A lysine on an exposed loop is the most distinctive residue at this site on Rpo11, a subunit of archaeal DNA-directed RNA polymerase. The binder is an antibody Fv. All structures and changes in binding here are computed, and none is confirmed by experiment.

Target: MPVKVLARDANELKVRFIGESHTSLQALREALNNDKNVEYANYFPGHPDLDEPEFFIRTLKKTDPADLLMKLVAEIKADFGSLKI

Starting antibody: VH: DVQLQESGPSLVKPSQTLSLTCSVTGDSFTSGDVSWIRKFPGNRLEYMGYVDADEDTEYNPSLKSRISITRDTSKNQYYLDLNSVTTEDTATYYCANSNDTYWGQGTLVTVSA VL: DIVLTQSPATLSVTPGNSVSLSCRASQSISYYLHWYQQKSHESPRLLIKYSDLLNSGIPSRFSGSGSGTDFTLSINSVETEDFGMYFCQQSYNDPDTFGGGTKLEIK

This is the structural model for those sequences.
Amino acid sequence: MPVKVLARDANELKVRFIGESHTSLQALREALNNDKNVEYANYFPGHPDLDEPEFFIRTLKKTDPADLLMKLVAEIKADFGSLKI
Amino acid sequence: DVQLQESGPSLVKPSQTLSLTCSVTGDSFTSGDVSWIRKFPGNRLEYMGYVDADEDTEYNPSLKSRISITRDTSKNQYYLDLNSVTTEDTATYYCANSNDTYWGQGTLVTVSA
Amino acid sequence: DIVLTQSPATLSVTPGNSVSLSCRASQSISYYLHWYQQKSHESPRLLIKYSDLLNSGIPSRFSGSGSGTDFTLSINSVETEDFGMYFCQQSYNDPDTFGGGTKLEIK
């Protein structure tokens, strides 16, 4: 299942998940927000006619949000499929 | 590729300030943070500190009274100043970028009278 | 500071055999443990991020495992280019700290 990177810098990442369930995205949000170096993670509905939901991560210090996303998606294996970033 | 290059003097006298420059280049440069790490004789590595894209710094507490890490955003250059050096500061100094993914080749600095 | 203790200090291996290197933290660091390789006269090379996440461009014979205080770097079927020093680094608490290293050498 592909992931599209919408925006990325040292401490922020915005991606779009294609075809992921609300339950899977909620599990990912919970895992990210439990990490000590995640300031904020949430997902937002995309445009109803055009888009899948957008997922946003902001981290602290020199912690790369893409690395944490990859790490935690691997731990939440069930319905996420392959992640490419 | 991202490339980092340390430059500065290879010999510094005790009590002086050690000043090094890290120049960062490459098409894949995605992060504004740079860390400084040093390797002492005997293979001991010490994390010295970093400066991020917002020019916020974090320093190793053991060095906090003597260290300054700064950047020039227009030049993609990053600077390490270490004041009041002693022979115990003799080490190979590295800069690293992108959460310590890309490292420079390192520069040996000897502190000797 | 968090102390990382690497063992063994030196590991002799014949190419083609597999090895495991240990890194033990003085307190829990969750998964904030990273592995580096450093060959003579080269800069450190990041192998593994966050205990088990393989860095881009690193051969799949390298893998990591562990969480909390005990971490392992595994090299399946060691190749001649793998000899050198291996360091672990924690980024859980400031300041970051490194282990003392394991030297992997030809038997």
């Amino acid at each position: 299942m592909p992931v599209k990177v919408l925006a990325r810098d040292a401490n922020e990442l915005k991606v779009r998940f294609i075809g992921e369930s609300h339950t899977s995205l909620q599990a990912l949000r919970e895992a990210l927000n439990n990490d000590k170096n995640v300031e904020y993670a949430n997902y937002f509905p995309g445009h109803p006619d055009l888009d899948e939901p957008e997922f946003f991560i902001r981290t602290l210090k020199k912690t790369d949000p893409a690395d944490l996303l990859m790490k935690l998606v691997a731990e939440i294996k069930a319905d996420f499929g392959s992640l490419k970033i | 590729d991202v490339q980092l290059q340390e430059s500065g003097p290879s010999l510094v006298k005790p009590s002086q300030t050690l000043s090094l420059t890290c120049s960062v280049t490459g098409d894949s440069f995605t992060s504004g943070d740079v860390s400084w790490i040093r390797k002492f004789p005997g293979n001991r590595l010490e994390y010295m500190g970093y400066v991020d894209a917002d020019e916020d710094t974090e320093y190793n507490p053991s060095l906090k009274s003597r260290i300054s890490i700064t950047r020039d955003t227009s030049k993609n250059q990053y600077y390490l100043d270490l004041n009041s050096v002693t022979t115990e500061d003799t080490a190979t100094y590295y800069c690293a970028n992108s959460n310590d993914t890309y490292w420079g080749q390192g520069t040996l600095v000897t502190v000797s009278a | 500071d968090i102390v990382l203790t690497q063992s063994p200090a030196t590991l002799s291996v014949t190419p083609g055999n597999s090895v495991s290197l240990s890194c033990r933290a003085s307190q829990s660091i969750s998964y904030y443990l990273h592995w580096y390789q450093q060959k003579s006269h080269e800069s450190p090379r990041l192998l593994i991020k966050y205990s088990d996440l393989l860095n881009s461009g690193i051969p799949s014979r390298f893998s990591g495992s562990g969480s909390g205080t005990d971490f392992t770097l595994s090299i399946n079927s060691v190749e001649t280019e793998d000899f050198g020093m291996y360091f672990c680094q924690q980024s859980y608490n400031d300041p970051d700290t490194f282990g003392g290293g394991t030297k992997l050498e030809i038997k």

Numbering runs sequentially along each chain, and antibody residues are marked heavy or light. That lysine, target Lys62, starts out among heavy Tyr47, Tyr50, Asn99 and Asp100 and light Asp96. The light chain also covers target Asp35 to Asn37 and the helix around target Lys71. Each mutant is compared with the parent, the best design so far.

## Mutant 1

Problem: What happens on changing heavy aspartate 100 to asparagine (CDR-H3) and light tyrosine 31 to aspartate (CDR-L1)?

Solution: Predicted affinity is lower, so the parent stays. Heavy 100 loses its salt bridge to target Lys62. Light Asp31 pairs with target Lys71, but sits near the like-charged Glu75 and gives up the hydrogen bond to Asp35 and packing on Leu72. Either mutation could be responsible.

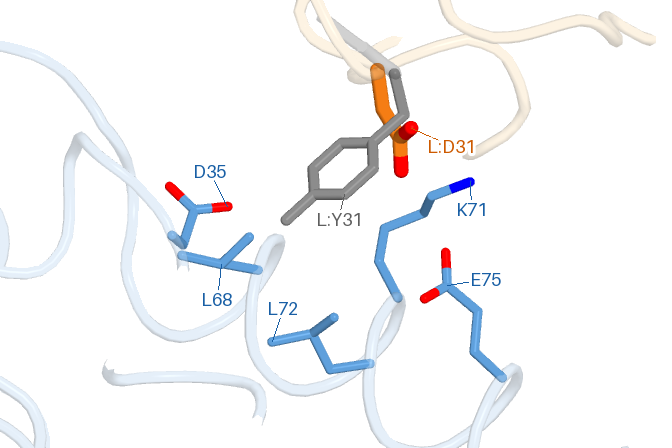
Light tyrosine 31 (old, gray) to aspartate (new, orange), with target Asp35, Leu68, Lys71, Leu72 and Glu75 in blue. The close-ups each come from a single predicted structure, whose polar contacts are dashed; some don't hold up in repeat predictions, and the text doesn't count them.

## Mutant 2

Problem: How does heavy aspartate 100 to leucine fare?

Solution: Predicted binding is about the same, and the parent is kept. The salt bridge to target Lys62 goes, but light Asp94 switches to that lysine from target Lys61, which heavy Asp52 picks up. Neighboring acids appear to compensate.

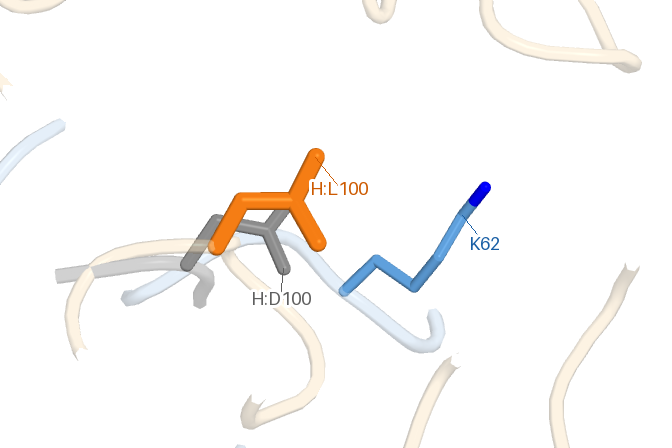
Heavy aspartate 100 to leucine, with target Lys62.

## Mutant 3

Problem: What does light tyrosine 31 to arginine do?

Solution: It is predicted to diminish binding sharply and is dropped. The tyrosine bonded to target Asp35 and lay against Lys71 and Leu72. The mutant has no reliable modelled placement; perhaps a flexible, positive side chain fits poorly beside that lysine.

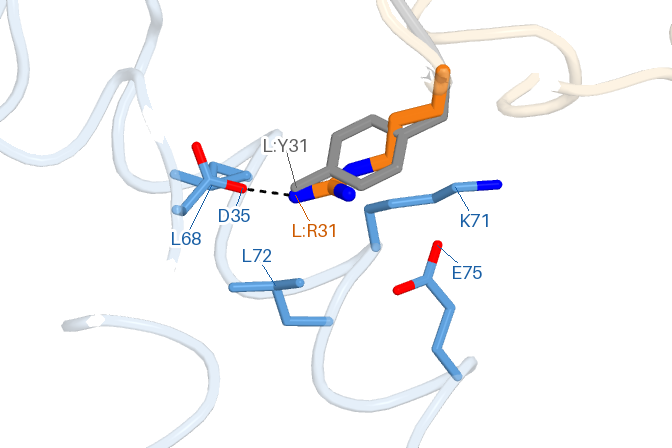
Light tyrosine 31 to arginine, with target Asp35, Lys71 and Leu72.

## Mutant 4

Problem: What follows from light tyrosine 50 to glutamate, in CDR-L2?

Solution: A large predicted loss rules it out. The ring rested on target Asp67, Leu68 and Lys71, and without it the model cannot settle on a complex. Glutamate probably covers this helix poorly and may repel Asp67.

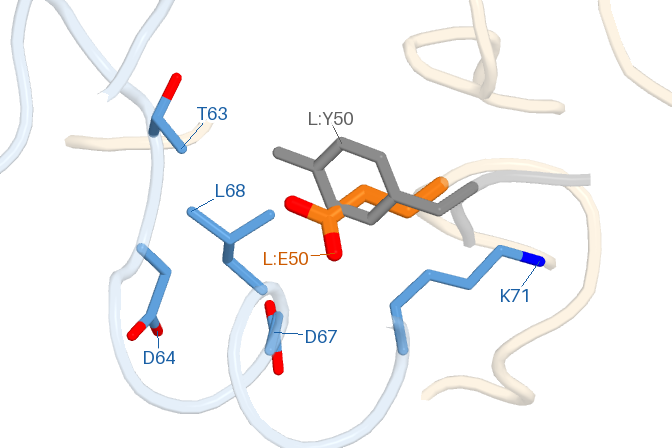
Light tyrosine 50 to glutamate, with target Asp67, Leu68 and Lys71.

## Mutant 5

Problem: How does heavy aspartate 33 to tyrosine, in CDR-H1, compare?

Solution: It is predicted to boost binding and becomes the parent. The aspartate only grazed target Lys62. Tyrosine lies against target Ala10, Asn11, Lys61 and Lys62, hydrogen bonding to Asn11 and the Lys61 backbone. Its ring seems to fill unused space between the loops.

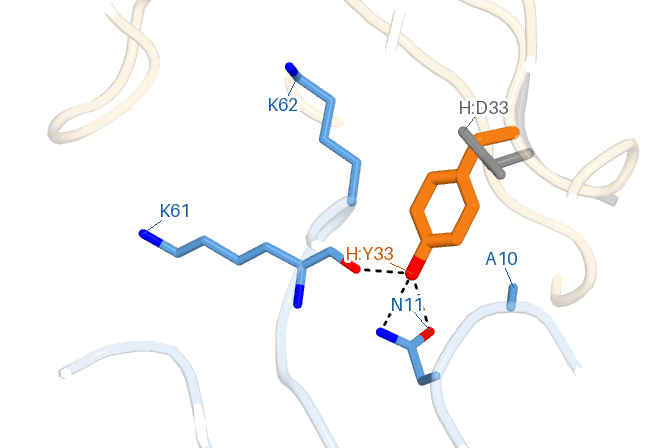
Heavy aspartate 33 to tyrosine, with target Ala10, Asn11, Lys61 and Lys62.

## Mutant 6

Problem: What about heavy asparagine 99 to aspartate (CDR-H3) with light leucine 53 to phenylalanine (CDR-L2)?

Solution: This mutant is less likely to bind, by the model, and is set aside. Heavy Asp99 trades a hydrogen bond to the target Lys62 backbone for a salt bridge with that residue, but lies near target Asp67. Light Phe53 keeps contact with target Met70 and adds Lys71. Repulsion may outweigh these additions, though neither mutation is tested alone.

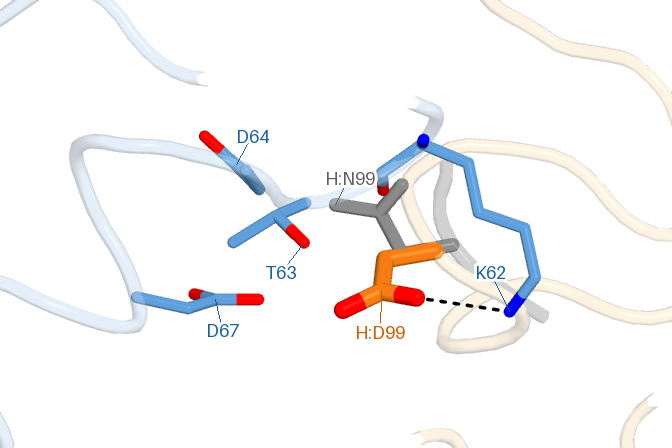
Heavy asparagine 99 to aspartate, with target Lys62, Asp64 and Asp67.

## Mutant 7

Problem: What comes of heavy serine 98 to glutamine with heavy aspartate 100 to leucine, both in CDR-H3?

Solution: Predicted affinity is higher, and both mutations are carried forward. Where serine made no lasting contact, glutamine rests on target Ala10 and Lys62 and hydrogen bonds to their backbones. Heavy Asn99 now bonds to target Asp64 and Asp67, while heavy 100 again loses its salt bridge. Leucine alone was neutral in an earlier parent, which points to glutamine without proving it.

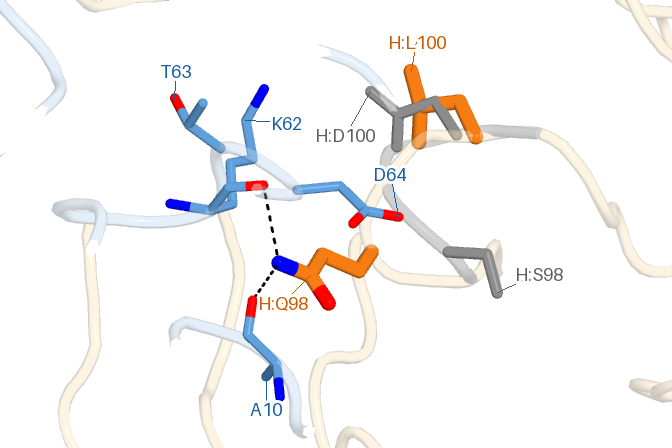
Heavy serine 98 to glutamine and aspartate 100 to leucine, with target Ala10, Lys62 and Asp64.

## Mutant 8

Problem: How do heavy alanine 53 to threonine (CDR-H2) and light serine 30 to arginine (CDR-L1) fare together?

Solution: Predicted affinity hardly moves, so neither is kept. Both positions lacked steady contacts. Heavy Thr53 now brushes target Ala10, while light Arg30 forms a salt bridge with target Asp35 and bonds to the Asn34 backbone. The contacts do not explain why no gain follows.

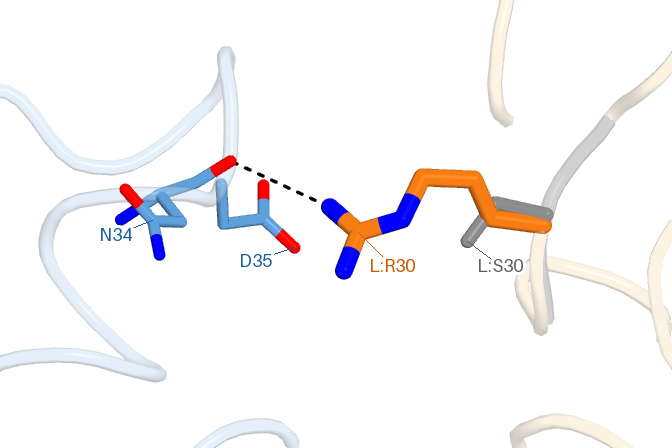
Light serine 30 to arginine, with target Asn34 and Asp35.

## Mutant 9

Problem: What is the effect of light tyrosine 32 to valine, in CDR-L1?

Solution: Predicted affinity is far lower, and the parent stands. Tyrosine both packed against and hydrogen bonded to target Asp35 and Asn37. Valine, short and nonpolar, holds neither, which likely explains the drop.

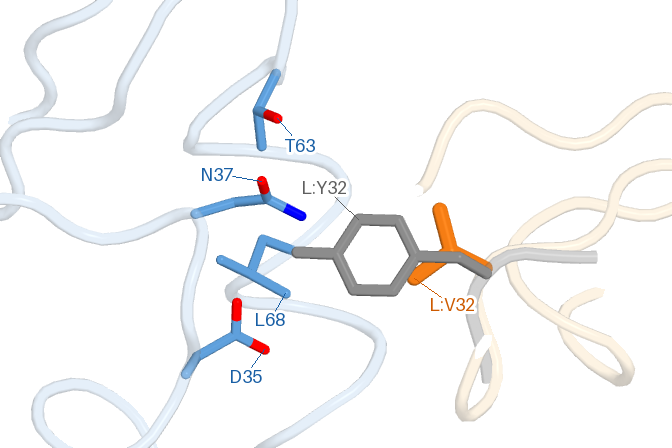
Light tyrosine 32 to valine, with target Asp35 and Asn37.

## Mutant 10

Problem: What does light tyrosine 31 to histidine do?

Solution: It brings a predicted loss and is not kept. Histidine preserves the hydrogen bond to target Asp35 and packing on Leu68 and Lys71, but misses Leu72. The larger ring's reach seems to matter.

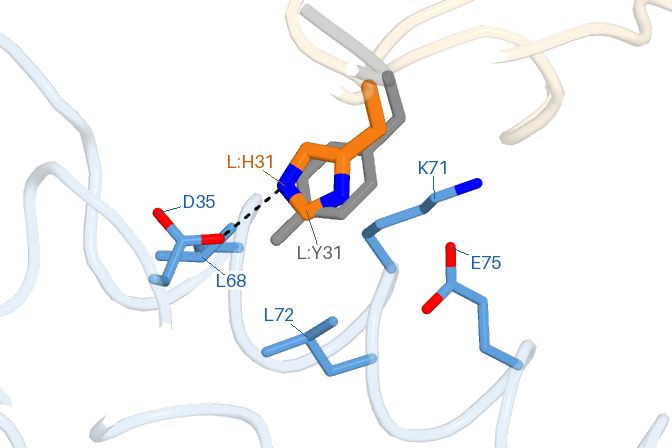
Light tyrosine 31 to histidine, with target Asp35, Leu68, Lys71 and Leu72.

## Mutant 11

Problem: What happens with heavy asparagine 99 to aspartate plus light serine 51 to aspartate (CDR-L2)?

Solution: The pair is predicted to diminish binding and is dropped. Light Asp51 turns a faint touch on target Lys71 into a salt bridge. Heavy Asp99, however, faces target Asp64 and Asp67 with like charge where asparagine made hydrogen bonds. Both mutants carrying it lose ground, suggesting repulsion.

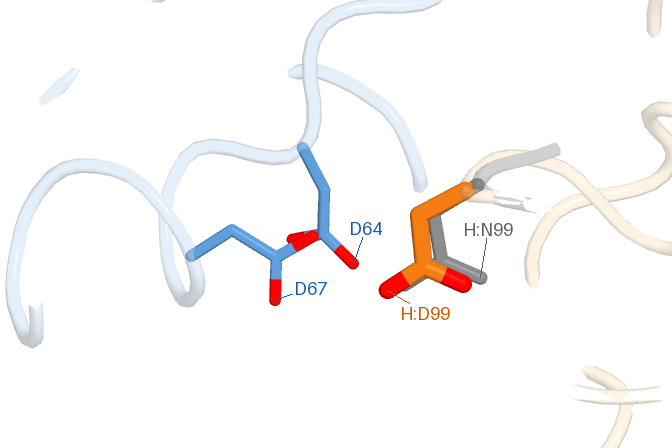
Heavy asparagine 99 to aspartate, with target Asp64 and Asp67.

## Mutant 12

Problem: And heavy asparagine 99 to arginine with light aspartate 52 to alanine (CDR-L2)?

Solution: The mutant is much less likely to bind, by the model, so the parent remains. Arginine pairs with target Asp64 and bonds to the Ala10 backbone, but no longer bonds to Asp67. Heavy Tyr33 loses target Ala10 and Asn11, and light 52 loses its salt bridge to target Lys71. Crowding, the missing charge or both may be the cause.

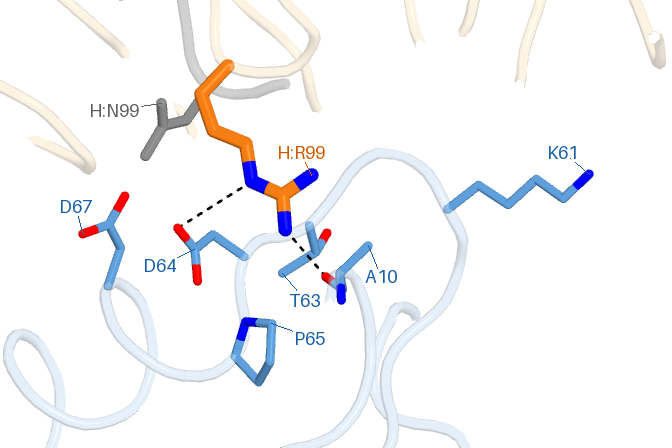
Heavy asparagine 99 to arginine, with target Ala10, Asp64 and Asp67.

## Mutant 13

Problem: How does heavy serine 35 to tyrosine (CDR-H1) fare with light tyrosine 32 to phenylalanine?

Solution: The predicted loss is large, and both are discarded. No dependable complex emerges. Phenylalanine lacks the hydroxyl for bonding to target Asp35 and Asn37, while tyrosine may be too bulky where serine just touched target Lys62. Their effects cannot be separated.

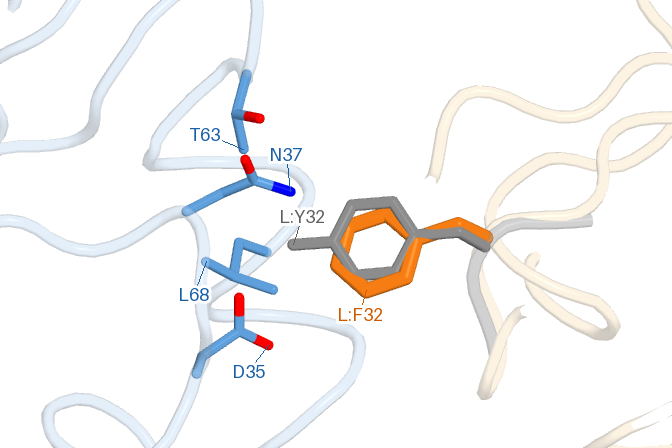
Light tyrosine 32 to phenylalanine, with target Asp35 and Asn37.

## Mutant 14

Problem: What follows from heavy tyrosine 33 to threonine with light aspartate 96 to tyrosine (CDR-L3)?

Solution: Predicted affinity falls steeply, leaving the parent in place. Heavy Thr33 merely grazes target Ala10, giving up the ring's packing and hydrogen bonds. Light Tyr96 leans on target Lys62 in place of a salt bridge, although light Asp94 gains one there. Both mutations plausibly contribute.

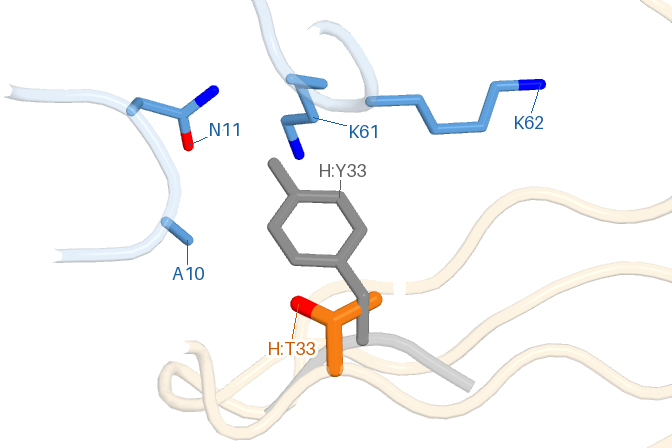
Heavy tyrosine 33 to threonine, with target Ala10, Asn11, Lys61 and Lys62.

## Mutant 15

Problem: What does light asparagine 93 to aspartate, in CDR-L3, do?

Solution: Predicted binding is essentially unchanged, and the parent is retained. A hydrogen bond to target Lys36 becomes a salt bridge, apparently an even trade.

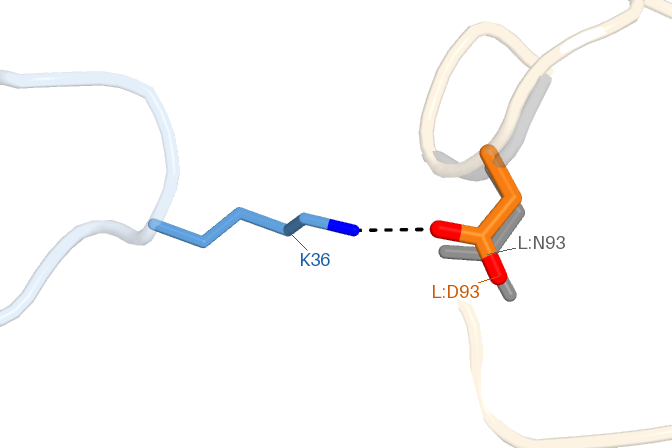
Light asparagine 93 to aspartate, with target Lys36.

## What the target wants

The best design is mutant 7, with far higher predicted affinity than the start and a confidently modelled interface. It carries heavy aspartate 33 to tyrosine, serine 98 to glutamine and aspartate 100 to leucine.

Final antibody: VH: DVQLQESGPSLVKPSQTLSLTCSVTGDSFTSGYVSWIRKFPGNRLEYMGYVDADEDTEYNPSLKSRISITRDTSKNQYYLDLNSVTTEDTATYYCANQNLTYWGQGTLVTVSA VL: DIVLTQSPATLSVTPGNSVSLSCRASQSISYYLHWYQQKSHESPRLLIKYSDLLNSGIPSRFSGSGSGTDFTLSINSVETEDFGMYFCQQSYNDPDTFGGGTKLEIK

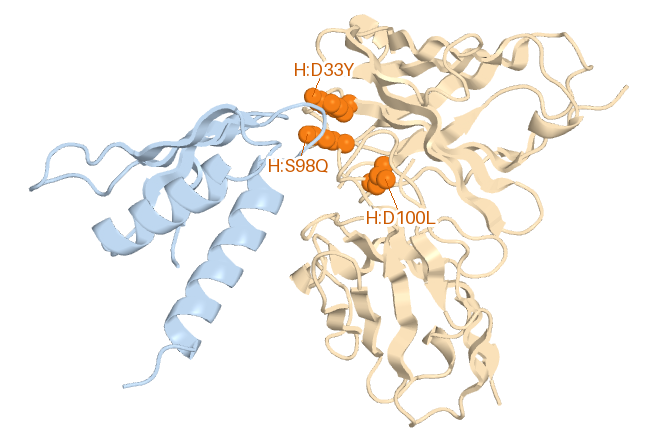
The final complex, with the target pale blue, the antibody pale orange and side chains changed from the start as orange spheres.

The predictions favor surrounding target Lys62 and reaching the Ala10 loop, with tyrosine at heavy 33 and glutamine at heavy 98. Heavy 99 appears best as a neutral hydrogen bond donor to target Asp64 and Asp67, while heavy 100 needs no charge. On the light chain, they favor tyrosines at 31, 32 and 50, covering target Asp35, Asn37 and the Lys71 helix. Light Asp52 and Asp96, paired with target Lys71 and Lys62, look worth keeping, though neither was changed alone.

They argue against shrinking or charging those tyrosines, placing acids beside target acids, and adding salt bridges for their own sake: new ones to target Asp35, Lys36 and Lys71 came with no predicted gain.